Reading a minibinder interface on antibiotic biosynthesis monooxygenase

The surface this binder covers on its target, antibiotic biosynthesis monooxygenase from Actinomycetes, consists mainly of a helical stretch and the strand that follows it. It mixes nonpolar side chains with charges of both signs. The binder is a helical protein of 72 residues. Every structure and binding outcome here is computed rather than measured.

Target sequence: MPHVVIATWKAKPGRAGRIRKILETVAPLNRAEEKMLQFEAHVSTEDPDTFVLYEKYTDASGYDDHRETETFKSYVLGEALPELAERSVARFEVIG

Starting binder sequence: HETKEEKEKRLEKQKKEILKEMDEANKKLVKRKNEKAVYLLKRFKKSFEENKEGLGQFDVEDAAIFIKYLLK

Backbone model:
């Protein structure tokens, strides 16, 4: 069953440009993962500091694998998180 | 099955434990003279403590992953 992860990132004031560049760098790396069916990063048109990441996996183990990649550890945990004021991650299953 | 209050207490305990692990990792990284990892852990810990969404299960798990990565 496809598994969806939705992450919401709010950049610290003045840091949205850095977050955008990080997301542009990691998107092709994320899409190359075996279990990644779809990856899209979005910036809010109403709040330029707010980003939403849509991640669709073949199954729930896909996100577990993603968290073990060098991409996740270095870019997300090492570089992006210090630039964020807020972060949430939620898991979903597809219903339609 | 776990109540909402029991879950909140468990997460708070996990948050305290992971913060202690970060402090212990910091001491190891300082002893190794790995200045880059010390800097990265310090930034990560600050972000972990400042997260307004609260420290949920994913945040604790991500911290454990990052500690292991830096100690590698």
């Amino acid at each position: 069953m496809p598994h969806v992860v939705i992450a919401t990132w709010k950049a610290k004031p003045g840091r949205a440009g850095r977050i955008r560049k990080i997301l542009e760098t990691v998107a092709p790396l994320n899409r190359a993962e075996e279990k990644m069916l779809q990856f899209e990063a979005h910036v809010s048109t109403e709040d330029p500091d707010t980003f939403v990441l849509y991640e669709k996996y073949t199954d729930a183990s896909g996100y577990d694998d993603h968290r073990e990649t060098e991409t996740f550890k270095s870019y997300v945990l090492g570089e992006a998180l210090p630039e964020l004021a807020e972060r949430s991650v939620a898991r979903f299953e597809v219903i339609g | 099955h776990e109540t909402k209050e029991e879950k909140e207490k468990r997460l708070e305990k996990q948050k305290k434990e992971i913060l202690k692990e970060m402090d212990e990792a910091n001491k190891k990284l300082v002893k190794r003279k790995n200045e880059k990892a010390v800097y990265l852990l310090k930034r990560f810990k600050k972000s972990f403590e400042e997260n307004k969404e609260g420290l949920g299960q994913f945040d604790v798990e991500d911290a454990a992953i990052f500690i292991k990565y830096l100690l590698k």

Binder helix 2 lies against target L77, L81 and P82, while helix 3 reaches from target E70 and K73 across L77 to R67, R87 and R91. Each mutant is made from, and compared with, the best design so far, called the parent.

1. Binder E53 in helix 2 has no steady target contact, while F58 in helix 3 rests against target Y63, R67, V89 and R91. Were the binder to carry E53F and F58D, how would it fare? Result: likely better, and this mutant becomes the parent. F53 meets target E86, while D58 keeps a backbone hydrogen bond to target R67 and forms salt bridges with R67 and R91. An acid plausibly suits these arginines, though the two substitutions are not tested apart.

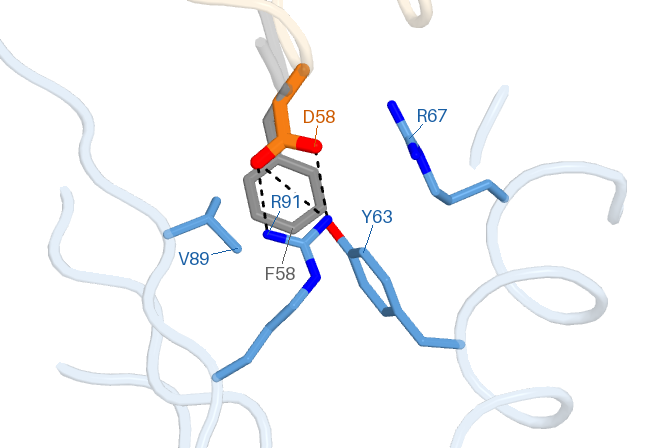
F58D beside target Y63, R67, V89 and R91, with the old side chain gray, the new one orange and target residues blue. Dashes in these pictures mark polar contacts in a single prediction; only those that persist from model to model count as bonds in the text.

2. Binder F66 in helix 3 sits against target L77 and G78. Does F66Y do anything to binding at all? Result: not really, it is predicted to be neutral, and the parent stays. Y66 keeps both contacts and adds target K73, while binder R43 switches its salt bridge from target E83 to E79. Either ring seems able to cover this patch.

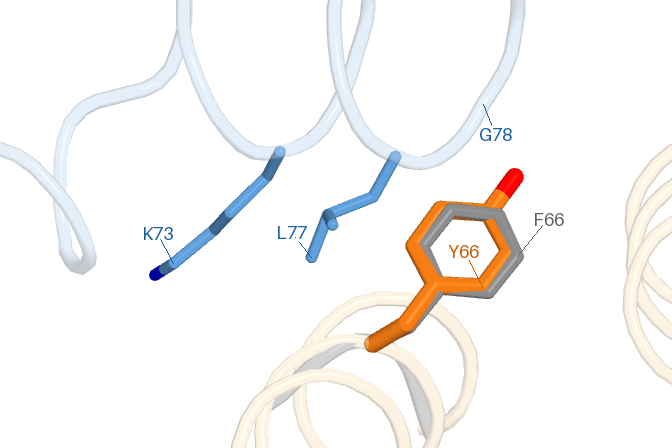
F66Y with target K73, L77 and G78.

3. In helix 3, binder D58 pairs with target R67 and R91, and binder D62 pairs with target R67 and R87 while touching F72 and L77. Do D58Y and D62L strengthen the binder's hold? Result: no, predicted binding gets weaker. Y58 hydrogen-bonds to target Y63 and L62 keeps the nonpolar contacts, but both positions lose their salt bridges. Leaving the arginines without these partners probably costs more than packing repays.

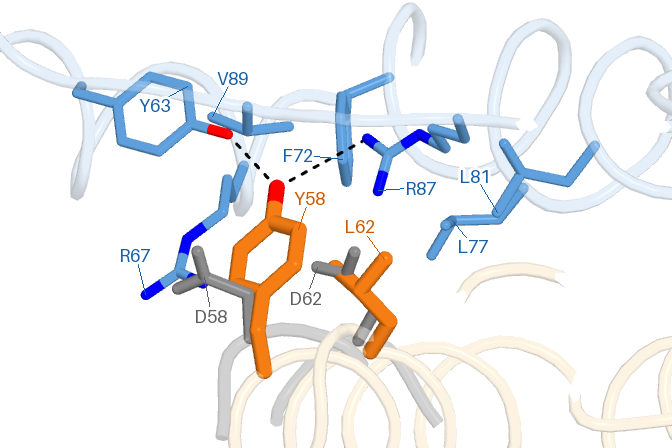
D58Y and D62L among target residues including Y63, R67, F72, L77 and R87.

4. Also in helix 3, binder D59 only grazes target R87, while binder Y69 hydrogen-bonds to target E70 and lies against E70, K73 and S74. If D59E and Y69Q went in, would the complex be more or less stable? Result: predicted to be far less stable. The mutant cannot be placed reliably on the target, so its contacts are unknown, and the pair alone does not show which substitution is responsible.

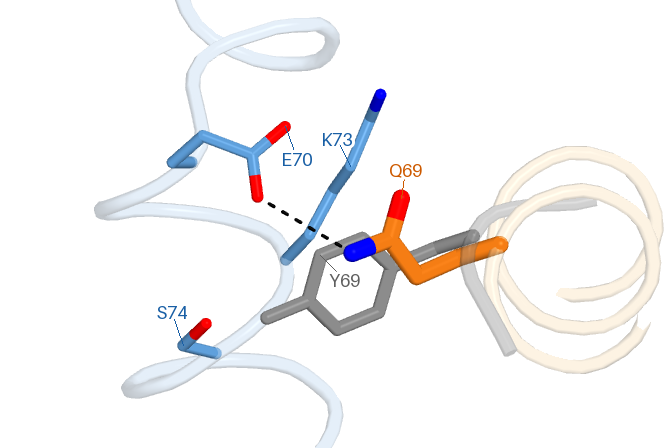
Y69Q with target E70, K73 and S74.

5. Binder E61 in helix 3 forms a salt bridge with target R67. Relative to the parent, is the E61W mutant a tighter or a looser binder? Result: looser, as modelled. W61 leans on R67 without pairing with its charge, and binder Y69 loses its hydrogen bond to target E70. The bulky indole may unsettle how the helix sits.

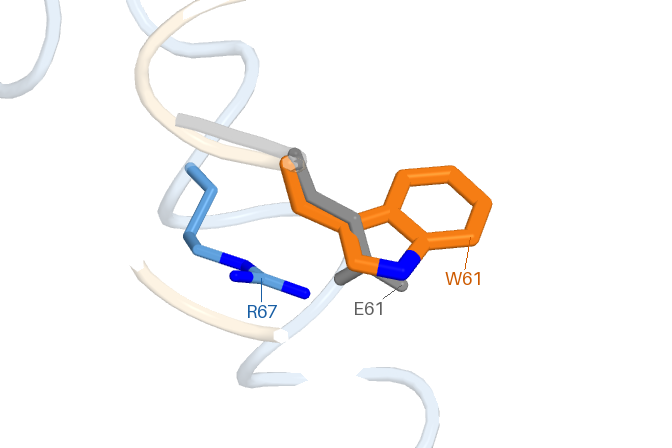
E61W beside target R67.

6. In helix 2, binder R43 touches target P82 and pairs with E83, while binder S47 brushes target L81 and P82. Do R43Y and S47T affect binding? Result: they seem to, as predicted binding weakens greatly. No dependable bound arrangement emerges. Losing the positive charge or adding a branched threonine to the helix could each matter, but their effects cannot be separated.

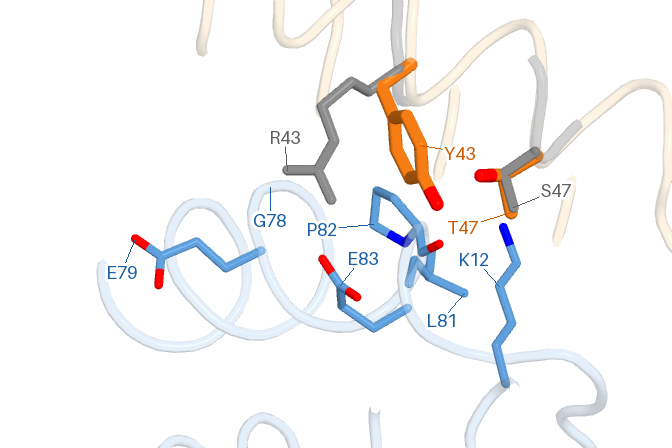
R43Y and S47T laid onto the parent's pose, near target residues including L81, P82 and E83.

7. Binder K52 in helix 2 makes no lasting target contact, while I65 in helix 3 nestles against target R67, K73 and L77. How would a binder carrying K52G and I65Q fare? Result: likely worse than the parent. G52 gains no contact, and Q65 hydrogen-bonds to target E68 and K73 but leaves R67 and L77. Lost nonpolar packing may be the cost, as may glycine's tendency to loosen a helix.

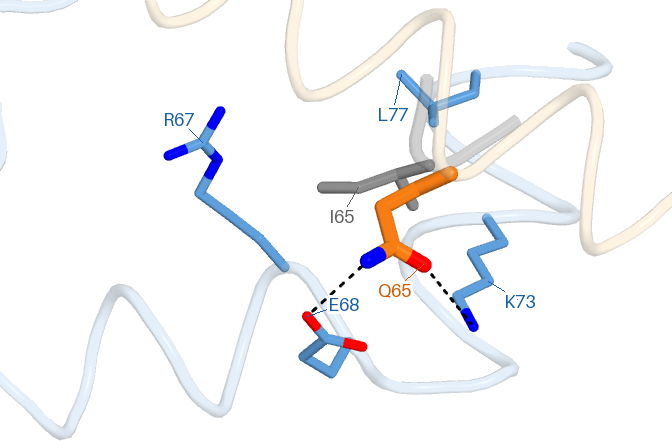
I65Q with target R67, E68, K73 and L77.

8. Binder I65 and Y69, a helical turn apart, together cover target R67, E70, K73, S74 and L77. Do I65K and Y69N do anything to binding? Result: yes, they are predicted to weaken it sharply. The binder's position becomes too uncertain to read contacts. Two neighbouring packing residues change at once, and either could account for the drop.

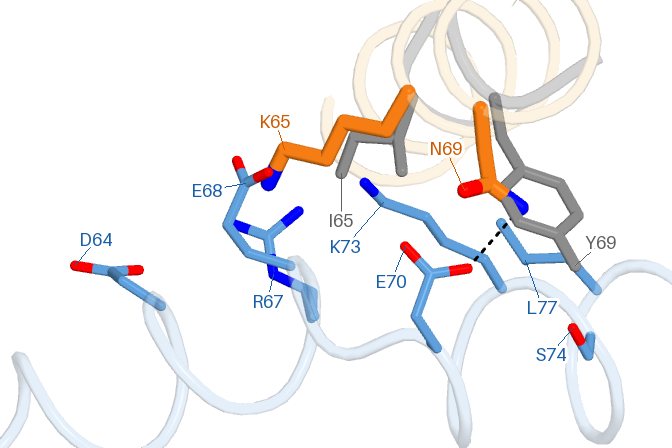
I65K and Y69N amid target residues including R67, E70, K73, S74 and L77.

9. The ring of binder Y69 spans target E70, K73 and S74. Does Y69N alone strengthen the binder's hold? Result: no, computed binding gets much weaker. Again there is no trustworthy placement, and asparagine is probably too short to replace the ring. This substitution suffices for a large loss, which also casts suspicion on Y69Q in mutant 4.

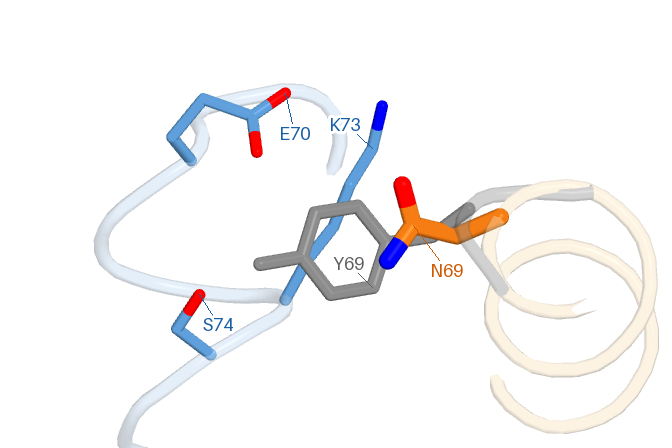
Y69N with target E70, K73 and S74.

10. Binder I65 offers a nonpolar surface to target R67, K73 and L77. If I65D went in, would the complex be more or less stable? Result: much less stable, by prediction. D65 loses that packing and puts a negative charge close to target E68. Repulsion probably compounds the loss of hydrophobic contact.

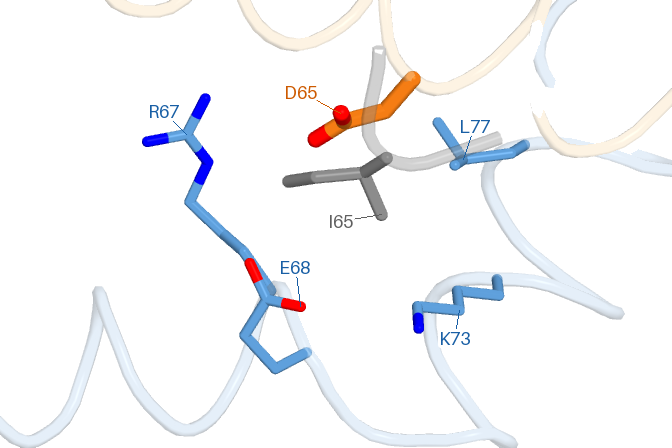
I65D with target R67, E68, K73 and L77.

11. Binder N51 in helix 2 has no consistent partner on the target. Is the N51R mutant tighter or looser than the parent? Result: predicted to be tighter, and it becomes the parent. R51 reaches target A85, binder S47 settles against target P82, and binder D59 gains a salt bridge with target R87. The longer side chain seems to extend the interface onto the strand, though it forms no salt bridge itself.

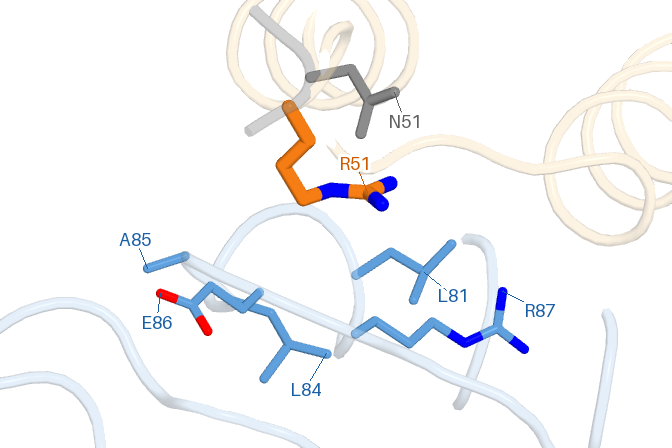
N51R near target L81, L84, A85, E86 and R87.

12. Binder G54 in helix 2 lacks steady target contact, while D62 pairs with target R67 and R87 and touches F72 and L77. Do G54E and D62E affect binding? Result: apparently so, as modelled binding weakens. E54 finds no partner and E62 keeps both salt bridges, but binder R51, D58 and D59 each lose an interaction. The longer acid may displace its neighbours, although G54E could also contribute.

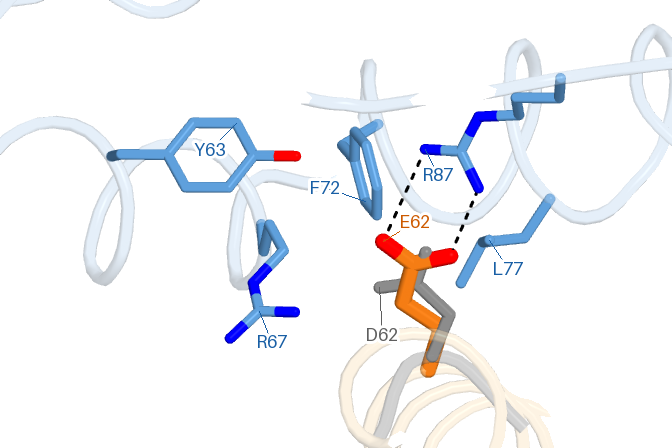
D62E with target Y63, R67, F72, L77 and R87.

13. Binder K52 in helix 2 still has no stable contact with the target. Were the binder to carry K52Y, how would it fare? Result: likely better, and this mutant becomes the parent. Y52 makes no steady contact either, and binder S47 stops packing against target P82. The contacts do not explain the gain.

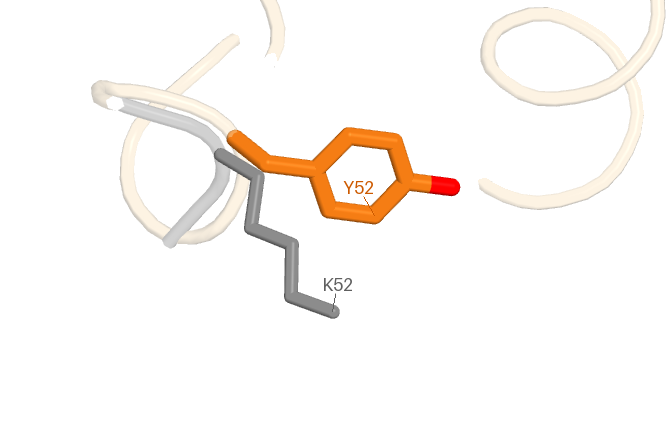
K52Y, with no target residue close enough to draw.

14. Binder F44 in helix 2 lies on target L77 and L81. Does F44Y change binding at all? Result: not really, the prediction is neutral, and the parent stays. Y44 covers the same leucines, and binder R51 adds contact with target L81. The ring appears to do the work, with the added hydroxyl merely tolerated.

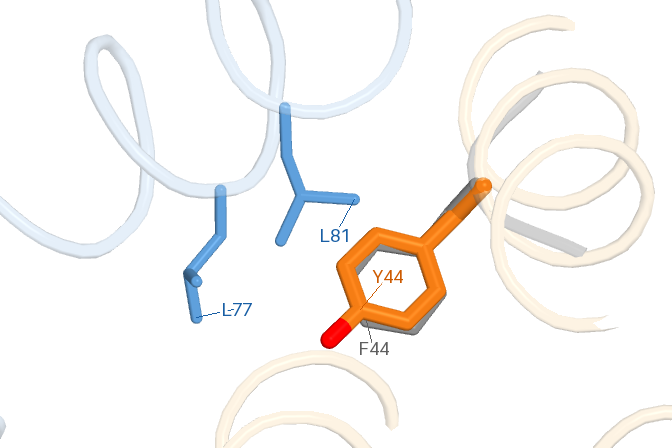
F44Y with target L77 and L81.

15. Binder K28 sits in helix 1, without steady target contact. Does K28I strengthen the binder's hold? Result: no, predicted binding stays roughly where it was, so K28 is kept. I28 also makes no contact, although binder S47 regains its packing against target P82. Position 28 is probably too remote to matter much.

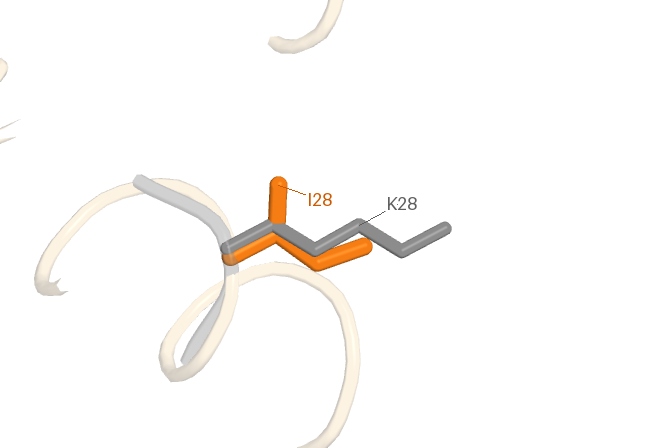
K28I, with no target residue near enough to show.

16. Binder F44 covers target L77 and L81, and binder D58 pairs with target R67 and R91. With F44Y and D58F, would the complex be more or less stable? Result: expected to be less stable. Y44 keeps its contacts, while F58 trades the salt bridges for packing against target Y63, R67, R87 and V89. Since F44Y alone is neutral in this parent, D58F is the likely cause, suggesting that this site prefers an acid to a ring.

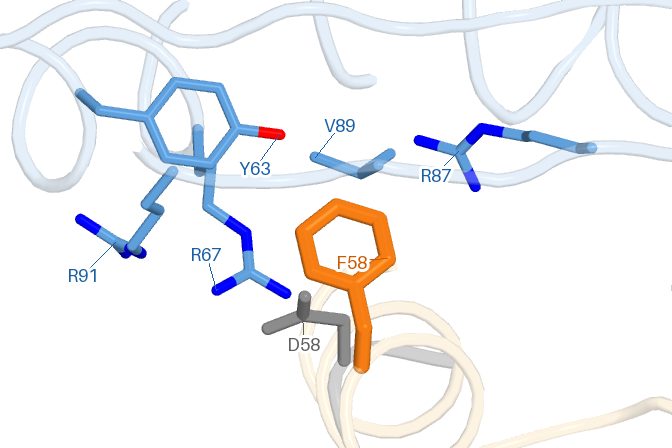
D58F with target Y63, R67, R87, V89 and R91.

17. Binder Y69 hydrogen-bonds to target E70 and also rests on K73 and S74. Is the Y69E mutant a tighter or a looser binder? Result: looser, by computation. E69 forms a salt bridge with target K73 but leaves S74 and sits near the like-charged E70, while binder R43 loses its bridge to target E83. The new charge pair apparently cannot make up for the ring and its hydrogen bond.

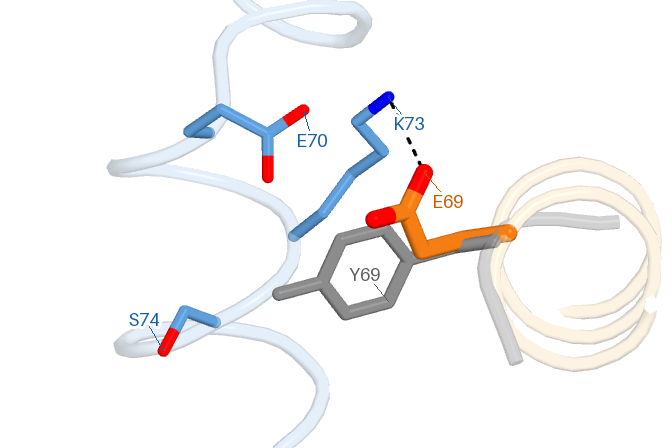
Y69E with target E70, K73 and S74.

18. Binder E61 pairs with target R67. Does E61Y affect binding? Result: it does not appear to in the prediction, and the parent stays. Y61 lies against R67, and binder R51 adds contact with target L81. This salt bridge therefore seems replaceable, and the loss with E61W may reflect tryptophan's size or shape, although that mutant has a different parent.

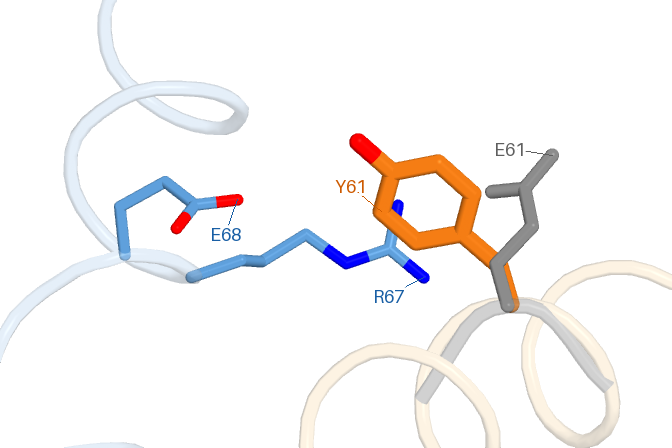
E61Y with target R67 and E68.

The best design overall is mutant 13, which carries E53F, F58D, N51R and K52Y and is predicted to bind far better than the starting binder.

Final binder sequence: HETKEEKEKRLEKQKKEILKEMDEANKKLVKRKNEKAVYLLKRFKKSFEERYFGLGQDDVEDAAIFIKYLLK

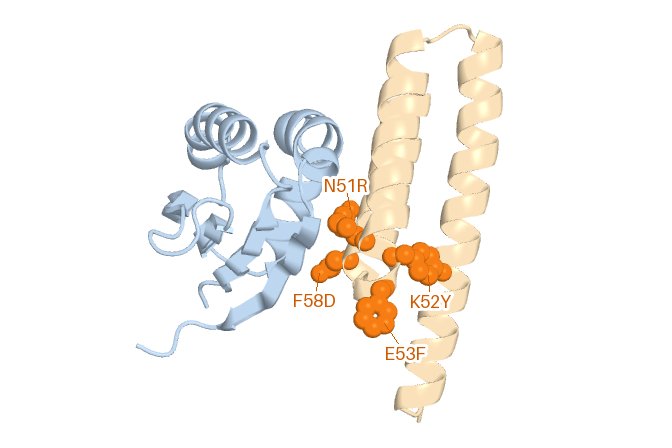
The final complex, with the target pale blue, the binder pale orange and the side chains that differ from the start as orange spheres.

For this target, the predictions favor acids on binder helix 3 facing target R67, R87 and R91. The evidence is clearest for aspartate at binder position 58. Binder D59 and D62 also form salt bridges there, but are only changed alongside other residues. Further along the helix, the predictions favor nonpolar isoleucine at 65, against target K73 and L77, and tyrosine at 69, hydrogen-bonded to target E70.

Binder positions 44 and 66 cover the patch around target L77 with either phenylalanine or tyrosine, and 61 accepts glutamate or tyrosine. On helix 2, the favored design keeps R43 paired with target E83, reaches target A85 with R51, and benefits from Y52 for reasons that remain unclear. In the binder, the predictions argue against a ring at 58, tryptophan at 61, asparagine at 69, the R43Y and S47T pair, and acids at 65 or 69, where they approach the target's own E68 and E70.